Antibody substitutions against ribosomal protein bS20

The binder covered two helical stretches and the C-terminal tip of small ribosomal subunit protein bS20 from Bdellovibrionales, a surface of leucines bordered by polar and charged residues. Every structure and outcome here came from a prediction, and none from a bench measurement.

Target sequence: MANHKSSVKRTRQTIKKQARNHVHKKEVGTFEKKLRAAISEKASDTALSLLKVFSKKINTAAQKGLFHQNKVARKVSRLAKQVNSLS

Starting antibody Fv: VH: EVQLVESGGGLVKPGGSLRLSCAASGFSLSNYAMHWVRQAPGKGLEWVSSIIGIDDDTYYADSVKGRFTISRDNSGNSLFLQMNSLRVEDTAVYYCARFYFVIDRSGDIIEKFNWGQGTLVTVSS VL: QSVLTQTPSASGTPGQRVTISCSGSRSFIDANGMYWFQQFPGAAPQLLIYRDDFRQSGVPARFSGSKSDTSASLAISGLRSEDEAHYYCAAYDSKLHTRVFGGGTKVTVL

In silico complex, binder last:
Amino acid sequence: MANHKSSVKRTRQTIKKQARNHVHKKEVGTFEKKLRAAISEKASDTALSLLKVFSKKINTAAQKGLFHQNKVARKVSRLAKQVNSLS
Amino acid sequence: EVQLVESGGGLVKPGGSLRLSCAASGFSLSNYAMHWVRQAPGKGLEWVSSIIGIDDDTYYADSVKGRFTISRDNSGNSLFLQMNSLRVEDTAVYYCARFYFVIDRSGDIIEKFNWGQGTLVTVSS
Amino acid sequence: QSVLTQTPSASGTPGQRVTISCSGSRSFIDANGMYWFQQFPGAAPQLLIYRDDFRQSGVPARFSGSKSDTSASLAISGLRSEDEAHYYCAAYDSKLHTRVFGGGTKVTVL
């Protein structure tokens, strides 16, 4: 018969991990939105600063397995091309 | 190897016109914002005009608005500055420039600037 | 009037530290990354410092950038005769969608 306390402990650890992962994903999304807004406004200097922060955050999330690394690399490259076209 | 080579400078009388060219090699200029920056003899650098790679929007310094036109020919990979109604104060070396960045292996942004050698425009009676 | 104001000259002897200042409004300096260019006579400008304090590849560590409320600074430690040049600060201007330049500082090595 499975140990009920051991099962409860594993459930709590899973919920904590999912909450941390949700925060990381939400943070990446927030910076992506800010970056895309800066590109739309042609705010080159702001877009460059946001690209640096976004690139670090999404690559960190990808290393944790939250995003596929090839998809991350493609997204960062596409956004970088847009920022370069403003500079 | 990236290169920008300006041409078309020369001596012109006030009220005259010149067309400057900048031949780019080693990159496709249509993917980047491109700039003209000038420097009067013995003076500092002054931004003149830009064309944005994303939508070809153009921007001009107040001192040249209505007189100068920036354009590019993507098939010839060349940038142009048409200068009309030239004035003595337009006398300068004119540089073609690209301001861009690359992302290194660490994910850090490395900014880079390419400048041509410049072409001299002299506006004198 | 230029948005960015530089002192017109600075000098030092070999081995000394020289600091060049570039001032602007607080809101402009705070909002924008600062750039520094070196220009030798007869040559195009070359980038030394980008976004306040990052050195371009190949630029010696004796060149350093910093920024405060209303100014940016370029410091040259261990001044050498080959550092004699004009130095320009620049920053992005979002209204113009390009970089604007300070008036330049001539550094003389005595």

Numbering ran sequentially along each chain, without an antibody scheme. At the start, heavy-chain Phe101 and Ile109 lay against the patch around target Leu48 and Leu51, while heavy-chain Asp55 and Asp57 paired with target Lys42. Each candidate was built on the incumbent, the best design so far, and compared with it.

The first candidate changed heavy-chain isoleucine 52 to valine and was predicted to come out level with the incumbent. Isoleucine had rested on target Leu86, whereas the shorter valine only grazed Ser85 and Leu86. That packing apparently mattered little, and isoleucine stayed.

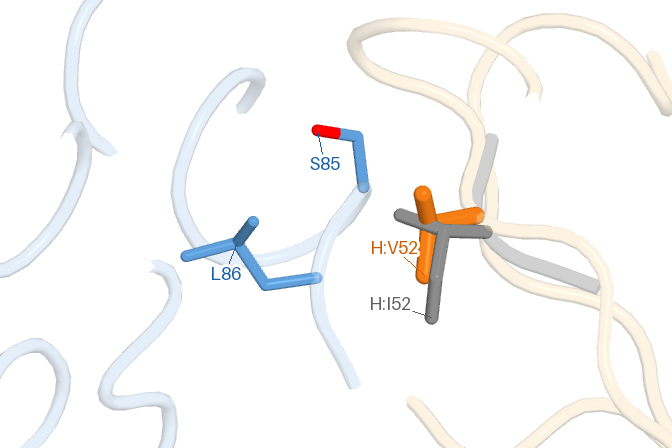
Heavy-chain isoleucine 52 to valine beside target Ser85 and Leu86, with the old side chain gray, the new one orange and the target blue. Each close-up shows one of several predicted models, with close polar atoms joined by dashes; the description keeps to bonds found in a majority of the models.

With heavy-chain phenylalanine 99 changed to isoleucine, modelled binding paralleled the incumbent's. The ring had scarcely reached target Ser87, and isoleucine settled against it. Either hydrophobic side chain seemed adequate, and the substitution was not kept.

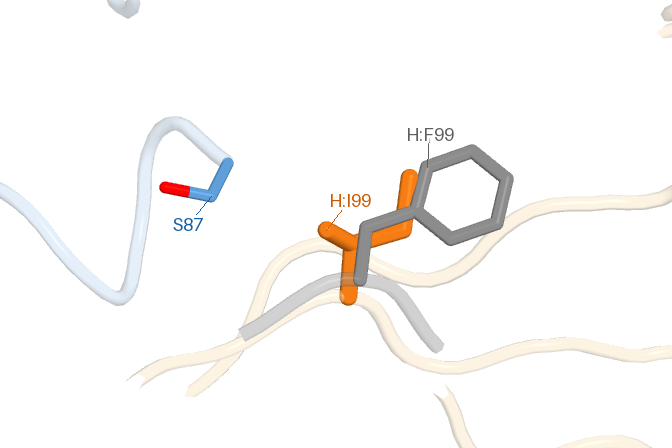
Heavy-chain phenylalanine 99 to isoleucine near target Ser87.

Given heavy-chain phenylalanine 101 to methionine, light-chain arginine 51 to leucine and light-chain histidine 97 to aspartate, the antibody was expected to bind far worse. No reliable pose emerged. Phe101 had covered target Leu48, Leu51, Ala80, Val83 and Asn84, Arg51 had leaned on Leu48, and His97 had hydrogen-bonded to the Lys42 backbone. Losing the broad aromatic contact was a plausible cause, but the three effects could not be separated.

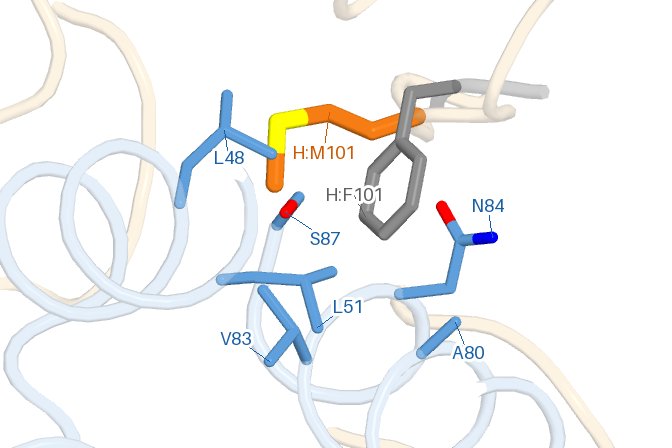
Heavy-chain phenylalanine 101 to methionine, laid onto the earlier pose, with target Leu48, Leu51, Ala80, Val83 and Asn84.

Light-chain arginine 99 to aspartate came out behind the incumbent in the prediction, with no dependable pose. Arginine had hydrogen-bonded to the backbone of target Ser87, the last residue of the chain. Aspartate could not donate such a bond and would probably have faced electron-rich oxygens with a negative charge.

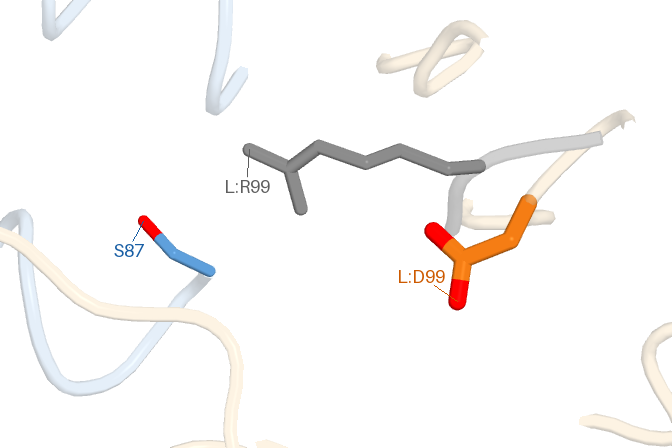
Light-chain arginine 99 to aspartate, laid onto the earlier pose, near target Ser87.

The candidate with light-chain serine 94 to aspartate far outperformed the incumbent in computed binding. Serine had made no lasting contact. Aspartate nestled against target Ala43 and Asp45, hydrogen-bonded to the backbone of Ser44, Asp45 and Thr46, and also bonded to the Thr46 side chain. The first turn of a helix exposes backbone NH groups that suit a carboxylate, and this capping probably outweighed the like charge of nearby Asp45. This candidate became the incumbent.

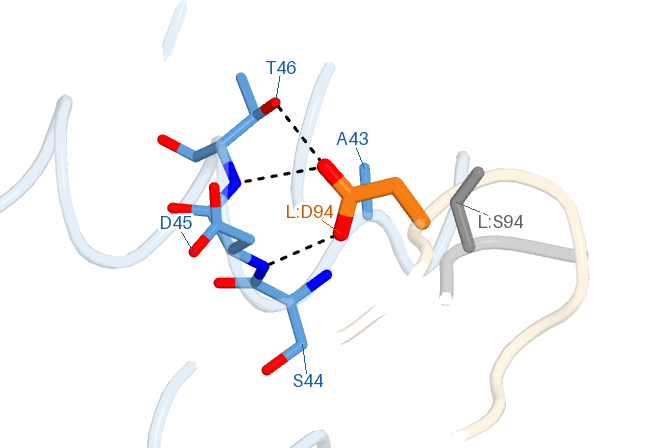
Light-chain serine 94 to aspartate with target Ala43, Ser44, Asp45 and Thr46.

Heavy-chain aspartate 57 to serine, light-chain asparagine 32 to leucine and light-chain tyrosine 92 to histidine together left predicted binding about the same. Ser57 replaced the salt bridge to target Lys42 with a hydrogen bond. Leu32 pressed on Asp45 and Leu48, where asparagine had only brushed Asp45, and His92 added hydrogen bonds to Ser44 and Asp45, which tyrosine had simply lain against. Elsewhere, heavy-chain Ile54 gained a backbone bond to target Ser85, while heavy-chain Ala33 and His35 lost their bonds to the target's tip. Gains and losses seemed to cancel, and the incumbent stood.

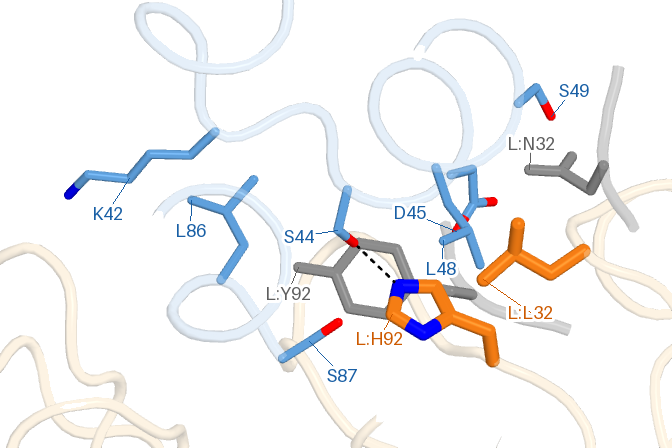
Light-chain tyrosine 92 to histidine and asparagine 32 to leucine, with target Ser44, Asp45, Leu48 and Ser87.

The next candidate combined heavy-chain phenylalanine 101 to lysine, isoleucine 103 to valine and glutamate 111 to asparagine, and was predicted to fall far behind. Lys101 reached target Ser44 and formed a salt bridge with Asp45, keeping only Leu48 from the phenylalanine's patch. Val103 met Leu48, where isoleucine had skimmed Val76 and Ala80, and Asn111 lost the glutamate's contact with Leu48. Heavy-chain Ile109 also left target Leu51. The new polar bonds apparently could not repay the lost hydrophobic cover.

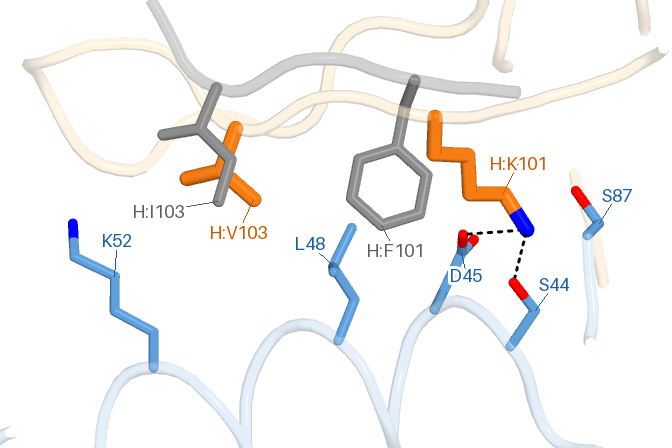
Heavy-chain phenylalanine 101 to lysine and isoleucine 103 to valine, with the old binder laid onto the new pose, near target Ser44, Asp45 and Leu48.

Heavy-chain alanine 33 to glycine, aspartate 57 to threonine and isoleucine 103 to phenylalanine gave modelled binding that outperformed the incumbent's. Gly33 gave up alanine's packing on target Leu86 and Ser87, but kept the backbone bond to Ser85 and added one to Asn84. Thr57 lay against Lys42 in place of the salt bridge. Phe103 rested on Val76 and Ala80, which isoleucine had hardly reached. Closer backbone pairing and wider hydrophobic cover may both have helped, though neither was tested alone. All three substitutions joined light-chain Asp94 in the new incumbent.

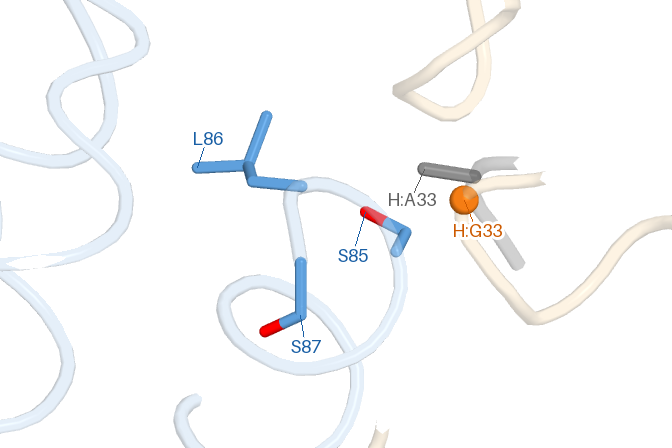
Heavy-chain alanine 33 to glycine beside target Ser85, Leu86 and Ser87.

With heavy-chain tyrosine 100 to phenylalanine, heavy-chain phenylalanine 101 to isoleucine and light-chain aspartate 94 to serine, the antibody was expected to bind far worse. Phe100, like the tyrosine, stayed at the margin near target Asn84. Ile101 kept the backbone bond to Asn84 but packed only against Leu48, and Ser94 lost the helix cap. The pose shifted, and light-chain His97 left target Lys42. Reversing the earlier gain at position 94 probably contributed, so isoleucine's share remained uncertain.

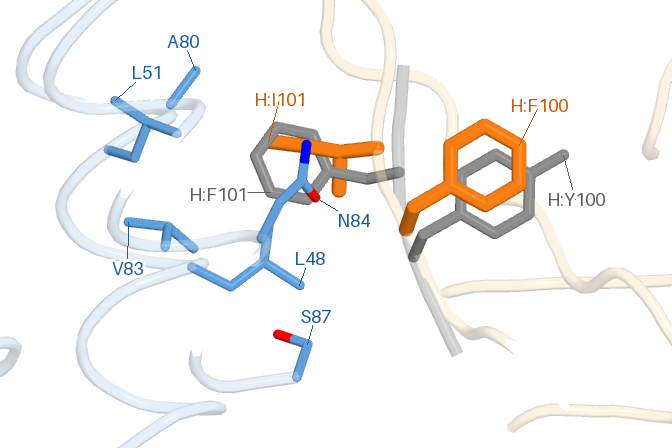
Heavy-chain phenylalanine 101 to isoleucine and tyrosine 100 to phenylalanine, with target Leu48, Leu51, Ala80, Val83 and Asn84.

Heavy-chain phenylalanine 99 to glutamine, heavy-chain glutamate 111 to aspartate and light-chain arginine 51 to lysine came out far behind in the prediction. The complex had no trustworthy arrangement. In the incumbent, Phe99 had grazed target Asn84 and Ser87, Glu111 had leaned on Leu48, and Arg51 had hydrogen-bonded to Ser49. Shorter reach at 111 and 51, or a polar group at 99, might have mattered, but these modest contacts did not clearly explain so large a drop.

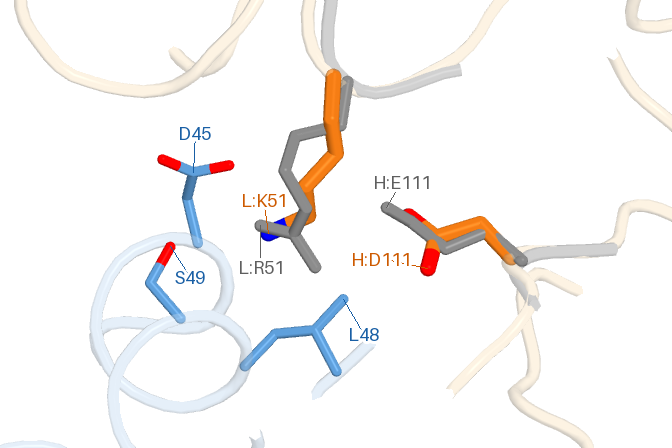
Light-chain arginine 51 to lysine and heavy-chain glutamate 111 to aspartate, laid onto the earlier pose, near target Asp45, Leu48 and Ser49.

The candidate with heavy-chain glycine 33 to asparagine far underperformed the incumbent in computed binding and could not be placed with confidence. Glycine had paired its backbone with those of target Asn84 and Ser85. Since alanine had also fitted here, the likely problem was a side chain too large for such a close approach.

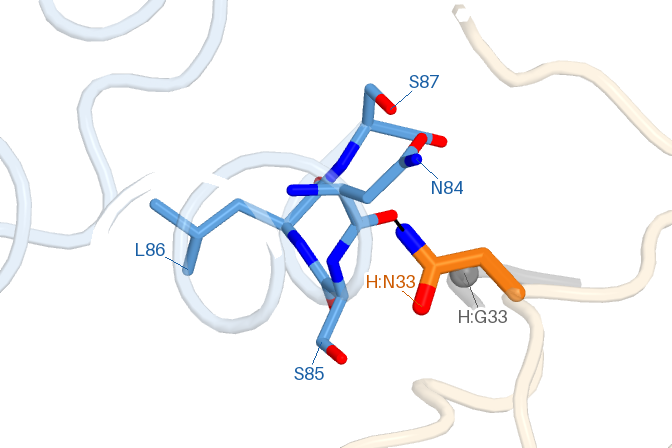
Heavy-chain glycine 33 to asparagine with target Asn84, Ser85, Leu86 and Ser87.

Given heavy-chain tyrosine 100 to leucine, light-chain asparagine 32 to aspartate and light-chain phenylalanine 54 to tyrosine, the antibody was predicted to bind far worse. Again no pose was reliable. The original residues had made only glancing contacts: Tyr100 with target Asn84 and Ser87, Asn32 with Asp45, and Phe54 with Lys52. Repulsion between the new aspartate and target Asp45 was one possibility, and disturbance of the heavy-chain loop was another.

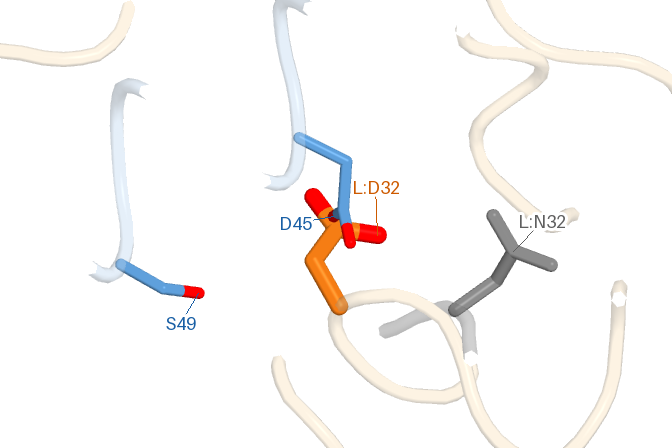
Light-chain asparagine 32 to aspartate, laid onto the earlier pose, near target Asp45 and Ser49.

Heavy-chain tyrosine 32 to arginine was computed to be level with the incumbent. Tyrosine had rested on target Asn84, while arginine found no stable partner. Heavy-chain Gly33 and His35 lost their bonds to the target's tip, but heavy-chain Ile54 gained a backbone bond to Ser85 and packing against Ser85 and Leu86. The tip seemed to accept a second grip, and tyrosine was retained.

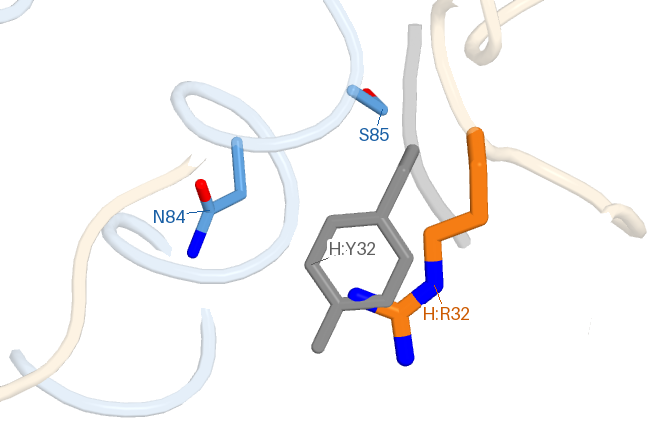
Heavy-chain tyrosine 32 to arginine near target Asn84 and Ser85.

With heavy-chain tyrosine 100 changed to aspartate, modelled binding fell far short of the incumbent's. Tyrosine had only skimmed target Asn84 and Ser87, and aspartate made no persistent contact. Yet the pose moved, and heavy-chain Phe101 lost its backbone bond to Asn84. This suggested that tyrosine supported the loop that presented Phe101.

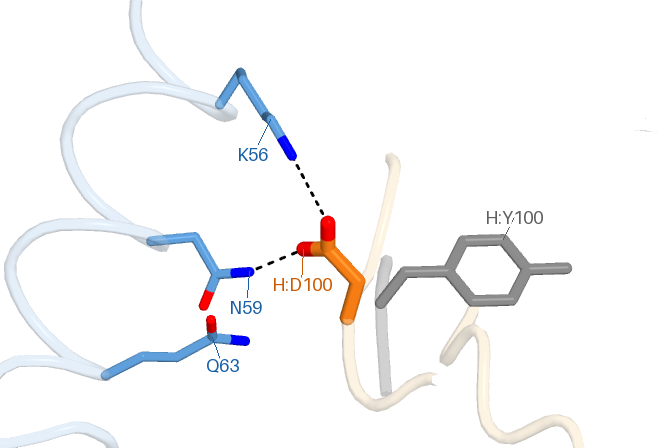
Heavy-chain tyrosine 100 to aspartate, with the old binder laid onto the new pose, and target Lys56, Asn59 and Gln63.

Heavy-chain asparagine 31 to aspartate, heavy-chain phenylalanine 101 to isoleucine and light-chain aspartate 94 to serine were together expected to bind far worse. No convincing pose was found. Asn31 had merely brushed target Lys81, Asn84 and Ser85. The other two substitutions again removed the central ring and the helix cap, which was the likelier explanation.

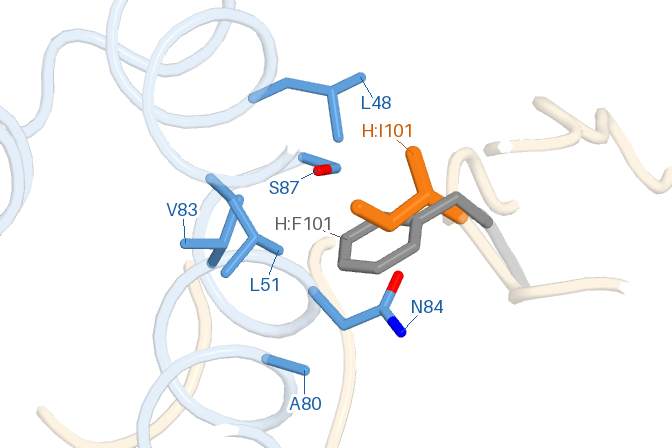
Heavy-chain phenylalanine 101 to isoleucine, laid onto the earlier pose, with target Leu48, Leu51, Ala80, Val83 and Asn84.

The best design overall was the eighth candidate, carrying light-chain Asp94 and heavy-chain Gly33, Thr57 and Phe103. Its interface was confidently modelled, and it was predicted to bind far better than the start.

Final antibody Fv: VH: EVQLVESGGGLVKPGGSLRLSCAASGFSLSNYGMHWVRQAPGKGLEWVSSIIGIDDTTYYADSVKGRFTISRDNSGNSLFLQMNSLRVEDTAVYYCARFYFVFDRSGDIIEKFNWGQGTLVTVSS VL: QSVLTQTPSASGTPGQRVTISCSGSRSFIDANGMYWFQQFPGAAPQLLIYRDDFRQSGVPARFSGSKSDTSASLAISGLRSEDEAHYYCAAYDDKLHTRVFGGGTKVTVL

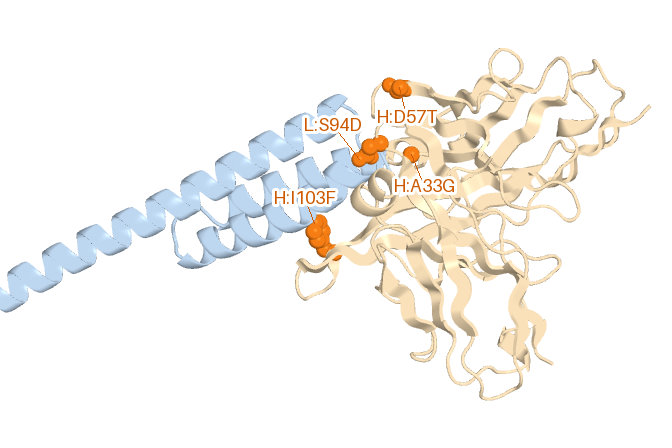
The whole final complex, with the target pale blue, the binder pale orange and the side chains that differ from the start as orange spheres.

The predictions favored a carboxylate at light-chain 94, capping the target helix at Ser44 to Thr46; this was the clearest single gain. They favored hydrophobic cover over target Leu48, Leu51, Val76, Ala80 and Val83, supplied by heavy-chain Phe101, Phe103 and Ile109. Every candidate lacking Phe101 did far worse, although each carried other substitutions too. At the target's tip, they favored glycine or alanine at heavy-chain 33 and a hydrogen-bond donor such as arginine at light-chain 99. Heavy-chain 32, 52, 57 and 99 tolerated some change, and the salt bridge from heavy-chain 57 to target Lys42 appeared dispensable with Asp55 present. The predictions argued against a larger side chain at heavy-chain 33, aspartate at light-chain 99 or heavy-chain 100, and trading the central hydrophobic cover for polar bonds at its edge.